Swapping side chains on a nanobody against a Rhodospirillaceae toxin

A histidine, with a ring that can both stack and form hydrogen bonds, sits among greasy and charged side chains on a largely helical face of a toxin from a Rhodospirillaceae bacterium. This toxin is the target, and the binder is a nanobody of 119 residues.

Target sequence: MPKFSLSKQAKSDVLNIARYTLDQFGVKQARSYHNDMDECFMGLSENPKLGKCIDYIRKGYRQYNHKSHIIFYKIEEPGIFIIRVLHKSADVLLHL

Starting nanobody: QVQLVESGGGLVQPGGSLRLSCAASGSIDDIVYQGWYRQAPGEQRESVASMTINGDTNYADSVKGRFTISRDNAKNTVALQMNSLKPEDTAVYYCHAIGVDYTSFGEYWGQGTQVTVSS

Predicted complex (target, then binder):
Amino acid sequence: MPKFSLSKQAKSDVLNIARYTLDQFGVKQARSYHNDMDECFMGLSENPKLGKCIDYIRKGYRQYNHKSHIIFYKIEEPGIFIIRVLHKSADVLLHL
Amino acid sequence: QVQLVESGGGLVQPGGSLRLSCAASGSIDDIVYQGWYRQAPGEQRESVASMTINGDTNYADSVKGRFTISRDNAKNTVALQMNSLKPEDTAVYYCHAIGVDYTSFGEYWGQGTQVTVSS
Repeated sequence: MPKFSLSKQAKSDVLNIARYTLDQFGVKQARSYHNDMDECFMGLSENPKLGKCIDYIRKGYRQYNHKSHIIFYKIEEPGIFIIRVLHKSADVLLHL
Repeated sequence: QVQLVESGGGLVQPGGSLRLSCAASGSIDDIVYQGWYRQAPGEQRESVASMTINGDTNYADSVKGRFTISRDNAKNTVALQMNSLKPEDTAVYYCHAIGVDYTSFGEYWGQGTQVTVSS
């Protein structure tokens, strides 16, 4: 079965996004965004090539845009390994 | 994963004070939001006060200046100090918490404690 796992940094990224969303937009929005992101992770695990190859930055890495964030991951059978979840405005070279 | 237990409810006269307490146990490191809701008979459950893990607070307009939420991290408890109580504060008060990990967004509630403000 396809599945996903997260790096330590990606776990922290997801938690920080949840905290920010709770603080700025409330419980309903935070729940929705968190659930949407979890669905996105599952969808990527089922179709790992949906994300754009970014070998020119890091060999084997892919990126996928999800709303205000970019998911960075690599393919690891039977699914994906999520490396970072960064805001669209983040300096990718600094954080990868 | 998180269990919440309220205490401190009771009967009080108008103008009086009560202090509610909520003890949290279980996967408490996942908690990112804690607060209090209340529900009067025939009404929807409404938010009263909340606190983020960073200590930022929010209050319903109807309780601002009268109620204070506080947290004791050593005891894993959240308290609601209720001053200048009015009959319209009569309700069941519920402890509320949001727990988040990378695979789940959990909303947790206590069993509720009755607050009655009456002569």

The structures are computed, and every verdict on binding is a prediction drawn from a modelled interface, not a measurement. Residues are numbered sequentially along each chain, without an antibody numbering scheme. Every swap is in the nanobody, whose binding loops are CDR1, CDR2 and CDR3. Each variant is compared with the baseline, the best design so far. At first that is the starting nanobody, which the model cannot place reliably on the target.

Variant 1. Y33->R in CDR1 and V100->S in CDR3 together rank lower. One trades an aromatic ring for a positive charge, and the other makes a small greasy side chain polar. Neither design has a dependable position on the target, so contacts cannot explain the difference.

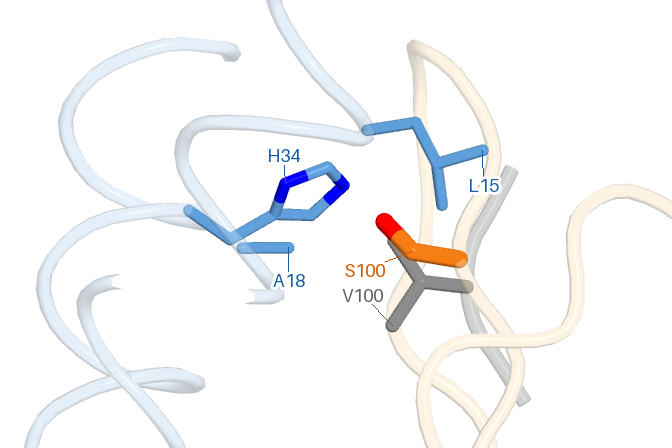
V100->S near target L15, A18 and H34, with the old side chain gray, the new one orange and target residues blue. Each close-up shows one of several predicted models, with close polar atoms joined by dashes; the discussion ignores those that don't recur across predictions.

Variant 2. With T52->L in CDR2 and I98->F in CDR3, predicted affinity falls. Both swaps add hydrophobic bulk, but the binding mode stays uncertain and neither can be blamed individually.

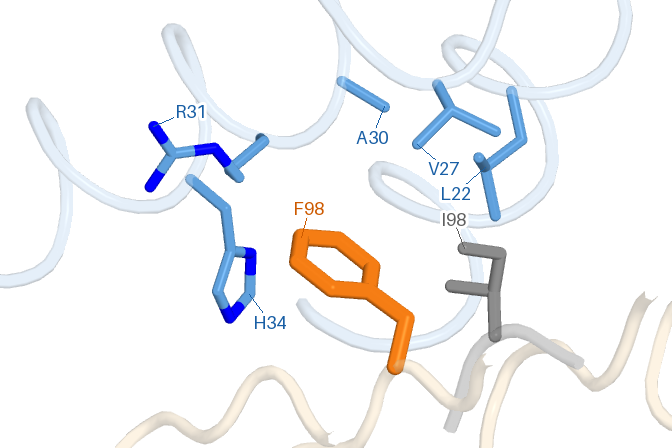
I98->F with target L22, V27, A30, R31 and H34.

Variant 3. Combining I53->D in CDR2 with Y102->K and E107->N in CDR3 gives a predicted loss. Two charges arrive and one leaves, yet the nanobody still finds no convincing orientation in which to judge them.

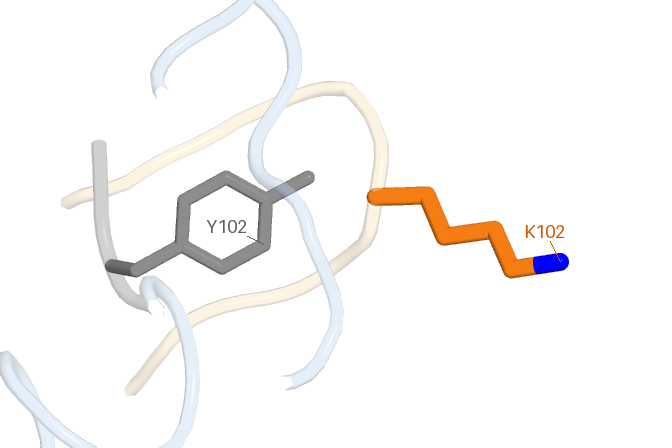
Y102->K, with the old binder laid onto the new pose and no target residue near enough to draw.

Variant 4. Y33->D alone makes the modelled interaction weaker. Aspartate offers a short, charged side chain in place of a broad ring. The position may prefer something less polar, though there are no trustworthy contacts to confirm it.

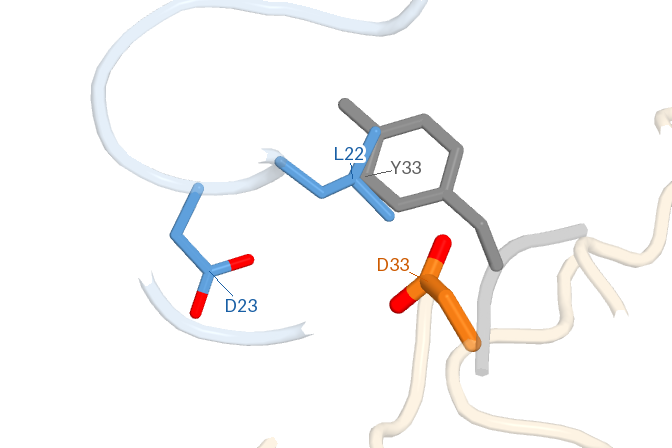
Y33->D beside target L22 and D23.

Variant 5. The single CDR3 swap F105->I ranks lower. Isoleucine is still hydrophobic, so the ring's size or flat shape may matter, although the placement is again unresolved. The starting nanobody remains the baseline.

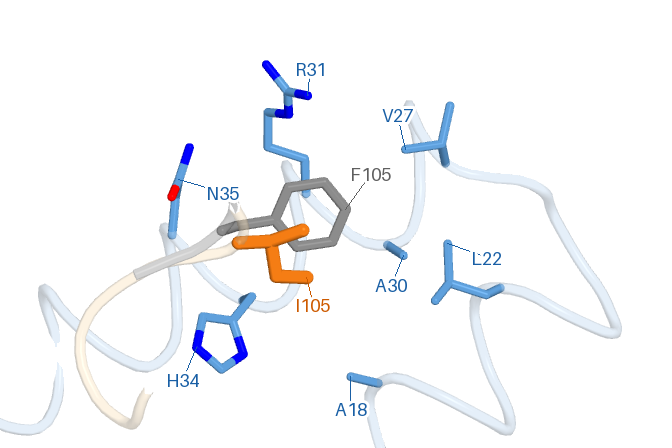
F105->I among target A18, L22, V27, A30, R31, H34 and N35.

Variant 6. Y33->L, I53->D and Y102->W bring a predicted gain, and the nanobody now docks convincingly. L33 rests against target L22, a natural hydrophobic pairing. D53 lies along target R19 and forms a salt bridge with it, while the large ring of W102 covers target L6 and K11, whose long stem offers nonpolar surface. No swap can claim the credit alone, and I53->D was also part of the loss in variant 3. All three enter the baseline.

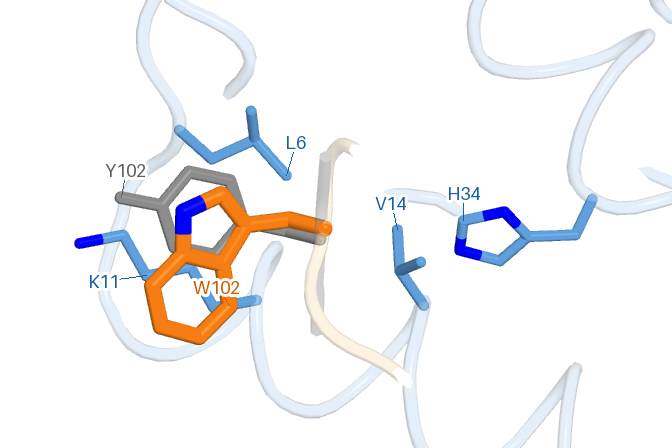
Y102->W with target L6, K11, V14 and H34.

Variant 7. When V32->R in CDR1 joins D101->G and E107->T in CDR3, predicted affinity falls sharply. In the baseline, V32 leans on target L22, D101 makes a backbone hydrogen bond to target H34, and E107 forms a salt bridge with target R31. The variant loses its defined placement. A new charge beside a leucine, a looser backbone and a missing ion pair are all plausible causes.

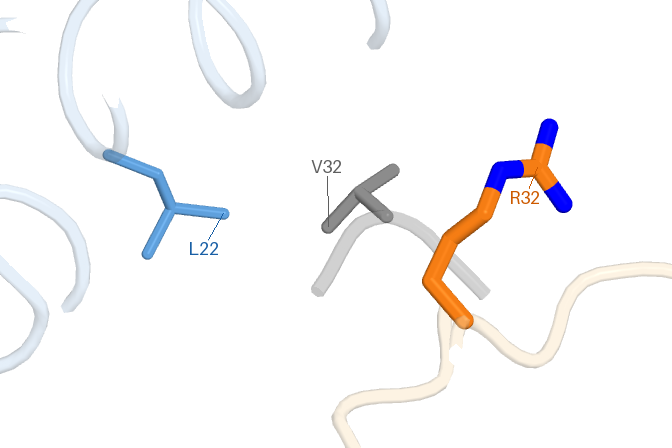
V32->R near target L22, with the variant laid onto the earlier design's pose.

Variant 8. D30->I in CDR1 plus S104->G in CDR3 weakens the modelled interaction. D30 has no consistent partner and S104 only grazes target H34, yet the docking becomes uncertain. Such light contacts do not explain the result, though glycine might make the loop too flexible.

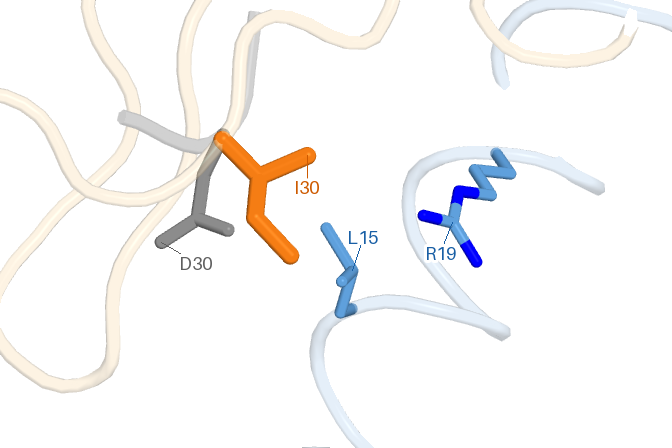
D30->I near target L15 and R19.

Variant 9. D30->E and D101->L leave the ranking about level. Position 30 still has no lasting contact, and L101 gives up the backbone hydrogen bond to target H34. Elsewhere, L33 slips off target L22, while nanobody T103 gains contact with target F41 and D38, including a hydrogen bond to the latter. Gains and losses may cancel, and the baseline stands.

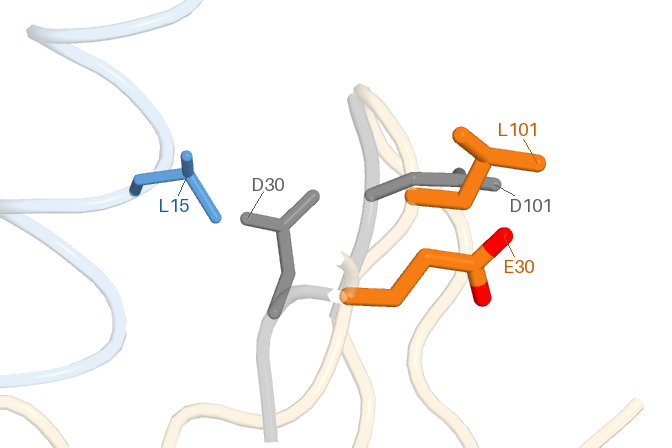
D30->E and D101->L, with target L15 drawn.

Variant 10. After W102->Q, predicted affinity is essentially unchanged. Tryptophan presses against target L6 and K11, whereas glutamine just brushes target F4, S5, L6 and V14. Nanobody D101 loses its bond to target H34, and nanobody N54 picks up target R19. The large ring seems dispensable here, but the swap offers no advantage and is not kept.

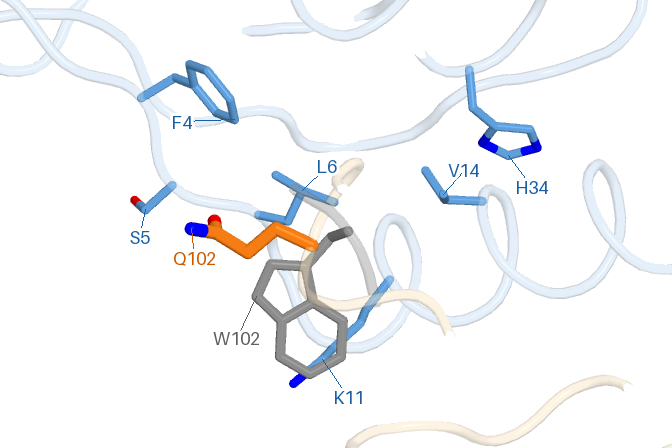
W102->Q with target F4, S5, L6, K11, V14 and H34.

Variant 11. T103->N in CDR3 produces a large predicted gain. Threonine sits against target F4, while asparagine only skims target H34, so the swapped residue's own contacts hardly account for it. However, nanobody I98 now reaches target L22, and nanobody F105 reaches target V27. Asparagine is comfortable in turns and may let the loop seat these hydrophobic neighbours better. N103 joins the baseline.

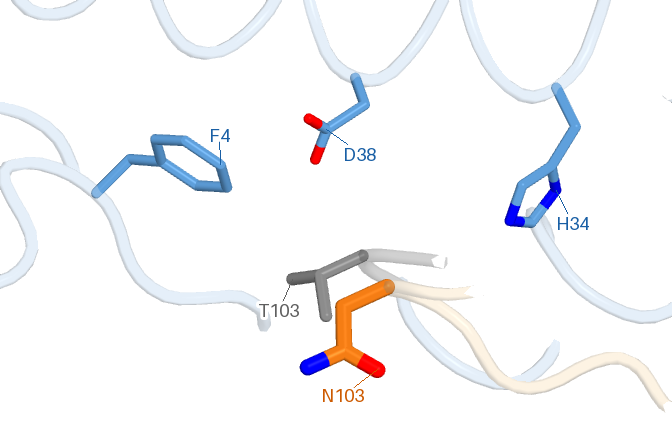
T103->N with target F4, H34 and D38.

Variant 12. The pair T52->I and F105->N ranks far lower. T52 makes only glancing contact with target D23, but F105 nestles among target V27, A30, R31 and H34. The variant can no longer be placed reliably. A small polar amide is a poor substitute for that ring and is the likelier culprit, though the two swaps are not separated.

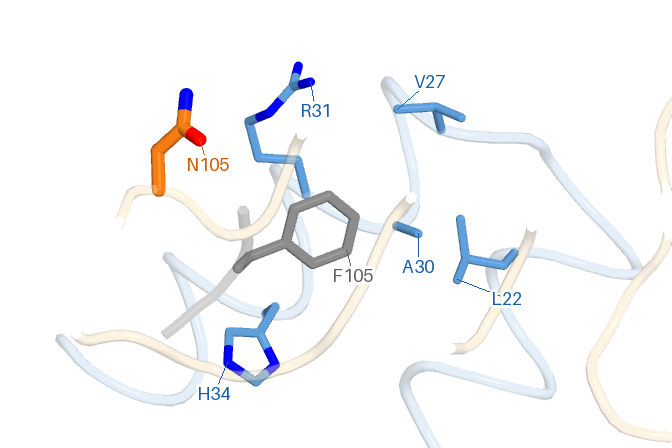
F105->N with target L22, V27, A30, R31 and H34, the variant laid onto the earlier design's pose.

Variant 13. With T52->L and N54->T, both in CDR2, the modelled interaction gets stronger. L52 extends threonine's faint touch on target D23 into fuller contact with both D23 and R19, probably using the carbon stems of these charged residues. T54 grazes target R19, where N54 had no regular partner. Nanobody N58 gains a hydrogen bond to target D23, although nanobody V32 loses its packing against R19. Both swaps carry forward. T52->L also featured in variant 2, so its value may depend on the surrounding sequence.

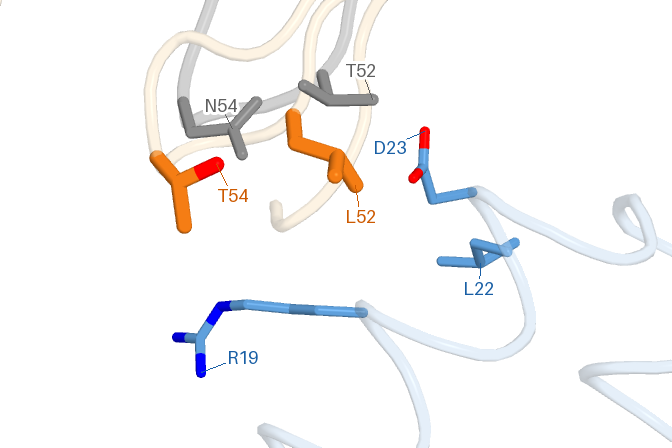
T52->L and N54->T with target R19, L22 and D23.

Variant 14. L52->V, W102->Y and F105->Y cause a steep predicted loss, and the docking turns unreliable. Valine shortens the side chain that meets target R19 and D23, and tyrosine shrinks the ring over target F4, L6 and K11. At 105, a hydroxyl is added to a ring already fitted against target V27, A30, R31 and H34. Since position 102 tolerated glutamine earlier, suspicion leans toward the other two swaps.

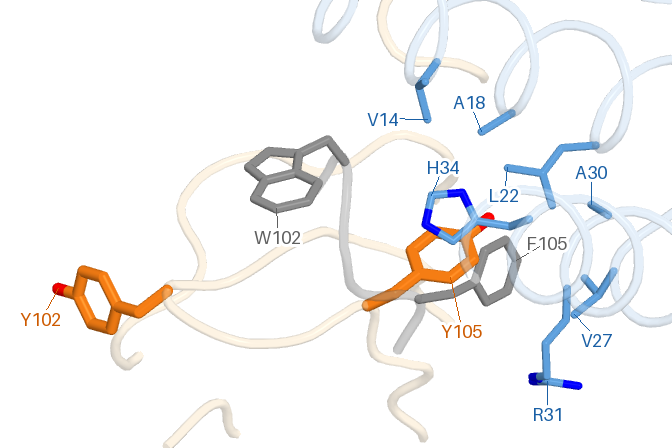
F105->Y and W102->Y with target V14, A18, L22, V27, A30, R31 and H34, the variant laid onto the earlier design's pose.

Variant 15. Predicted affinity drops a long way with L33->F and F105->L, and no clear binding mode survives. A bulkier ring at 33 may crowd target L22, while leucine at 105 may cover too little of the patch from target V27 to H34. Keeping both positions hydrophobic is evidently not enough.

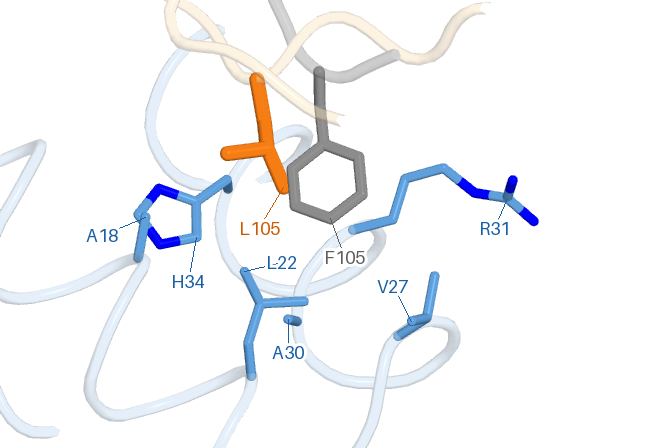
F105->L with target A18, L22, V27, A30, R31 and H34.

Variant 16. V32->I, D53->R and S104->A together rank much lower, with the placement once more in doubt. V32 only lightly meets target R19 and L22, and S104 makes a backbone hydrogen bond to target H34. D53 is salt-bridged to target R19, so arginine there would turn attraction into repulsion. That is the most obvious explanation, although the other swaps may contribute.

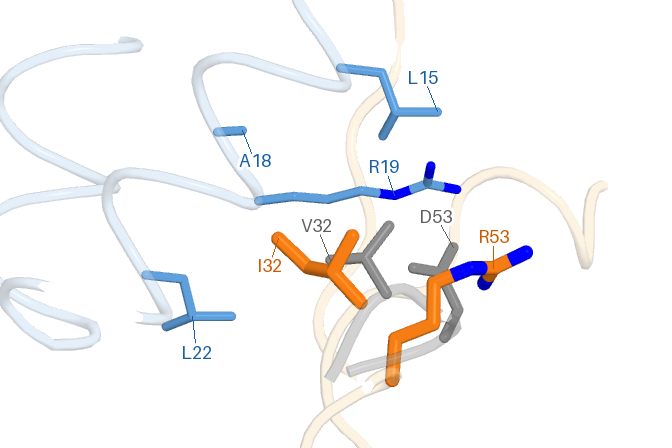
V32->I and D53->R with target L15, A18, R19 and L22.

Variant 17. I98->V and D101->T, both in CDR3, raise predicted affinity. The smaller valine still contacts target L22 and V27, and threonine preserves the backbone hydrogen bond to target H34. The differences lie nearby: nanobody V100 settles against H34 and nanobody F105 gains a backbone hydrogen bond to target R31, while nanobody S104 loses its bond to H34. Trimming one side chain and removing a charge may together let the loop fit more snugly. This becomes the baseline.

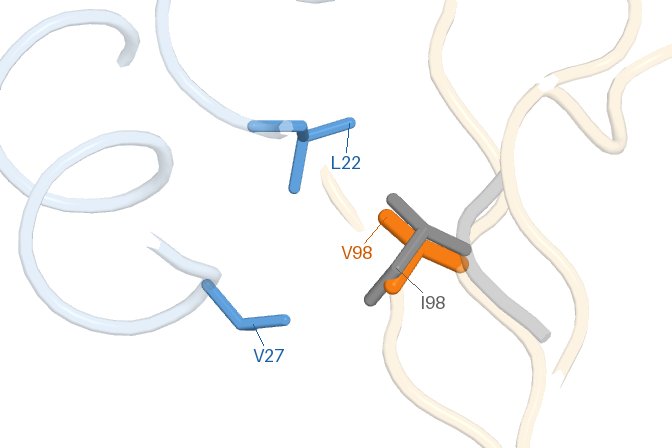
I98->V beside target L22 and V27.

Variant 18. L52->I with F105->G makes the modelled interaction much weaker, and the nanobody's position becomes uncertain. Isoleucine changes the branching of the side chain against target D23. Glycine removes the entire ring that meets target V27, A30, R31 and H34, and may also unsettle the backbone bond to R31. The missing ring probably dominates, as would fit the earlier swaps at 105.

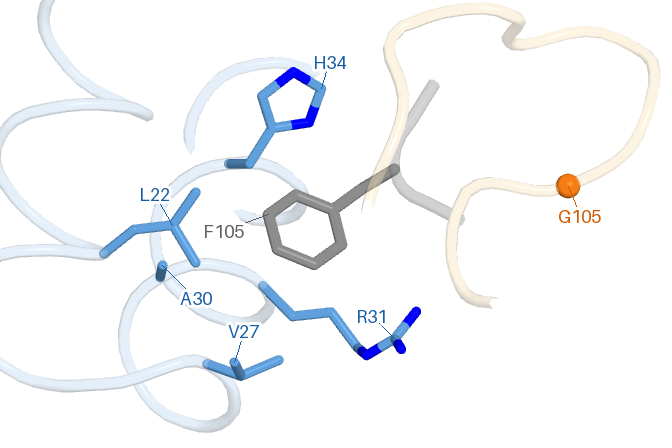
F105->G with target L22, V27, A30, R31 and H34, the variant laid onto the earlier design's pose.

Variant 19. D30->N and Q34->M in CDR1, with D56->S in CDR2, make little difference to predicted affinity. Positions 30 and 34 have no persistent contact before or after. S56 adds a hydrogen bond to target D23, and nanobody L52 and F105 reach target L22. In exchange, nanobody D53 loses packing against target R19 and nanobody V100 loses target H34. The swaps are not kept.

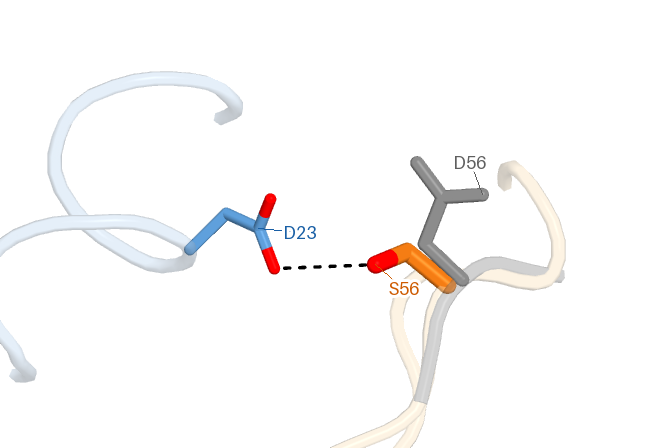
D56->S beside target D23.

The best design overall is variant 17, which carries Y33->L, T52->L, I53->D, N54->T, I98->V, D101->T, Y102->W and T103->N. It ranks far above the starting nanobody, and its interface is modelled with confidence.

Final nanobody: QVQLVESGGGLVQPGGSLRLSCAASGSIDDIVLQGWYRQAPGEQRESVASMLDTGDTNYADSVKGRFTISRDNAKNTVALQMNSLKPEDTAVYYCHAVGVTWNSFGEYWGQGTQVTVSS

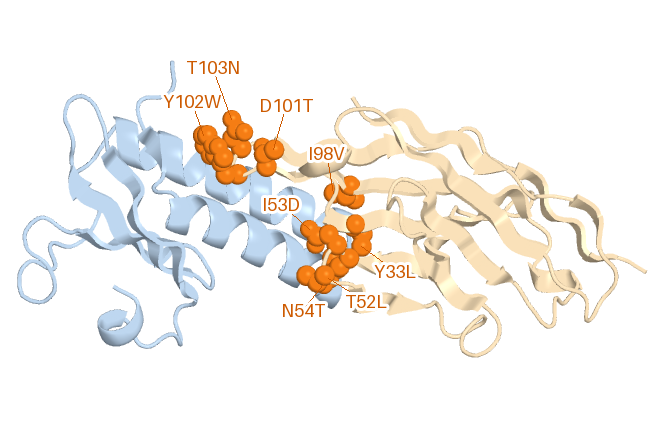
The whole final complex, with the target pale blue, the binder pale orange and side chains that differ from the start as orange spheres.

Against this target, the predictions favor a hydrophobic centre with matched charges around it. Nanobody F105 covers target V27, A30, R31 and H34, and every variant replacing it ranks lower, though most carry other swaps too. Medium or small aliphatic side chains fill out the centre: L33 against target L22, V98 against target L22 and V27, and V100 against target L15 and H34. At the edges, acidic D53 and E107 pair with target R19 and R31, while nanobody L52 and N58 meet target D23 through packing and a hydrogen bond, respectively.

The predictions also favor a well-seated CDR3, with T101 making a backbone bond to target H34 and asparagine at 103, the clearest single improvement despite its light contact. W102 spreads over target F4, L6, K11 and V14, but glutamine did about as well when tried. The modelled outcomes argue against replacing the ring at 105, giving up the acids that face the target's arginines, putting charge beside target L22 or introducing glycine into CDR3, with the caution that most of this evidence comes from combined swaps.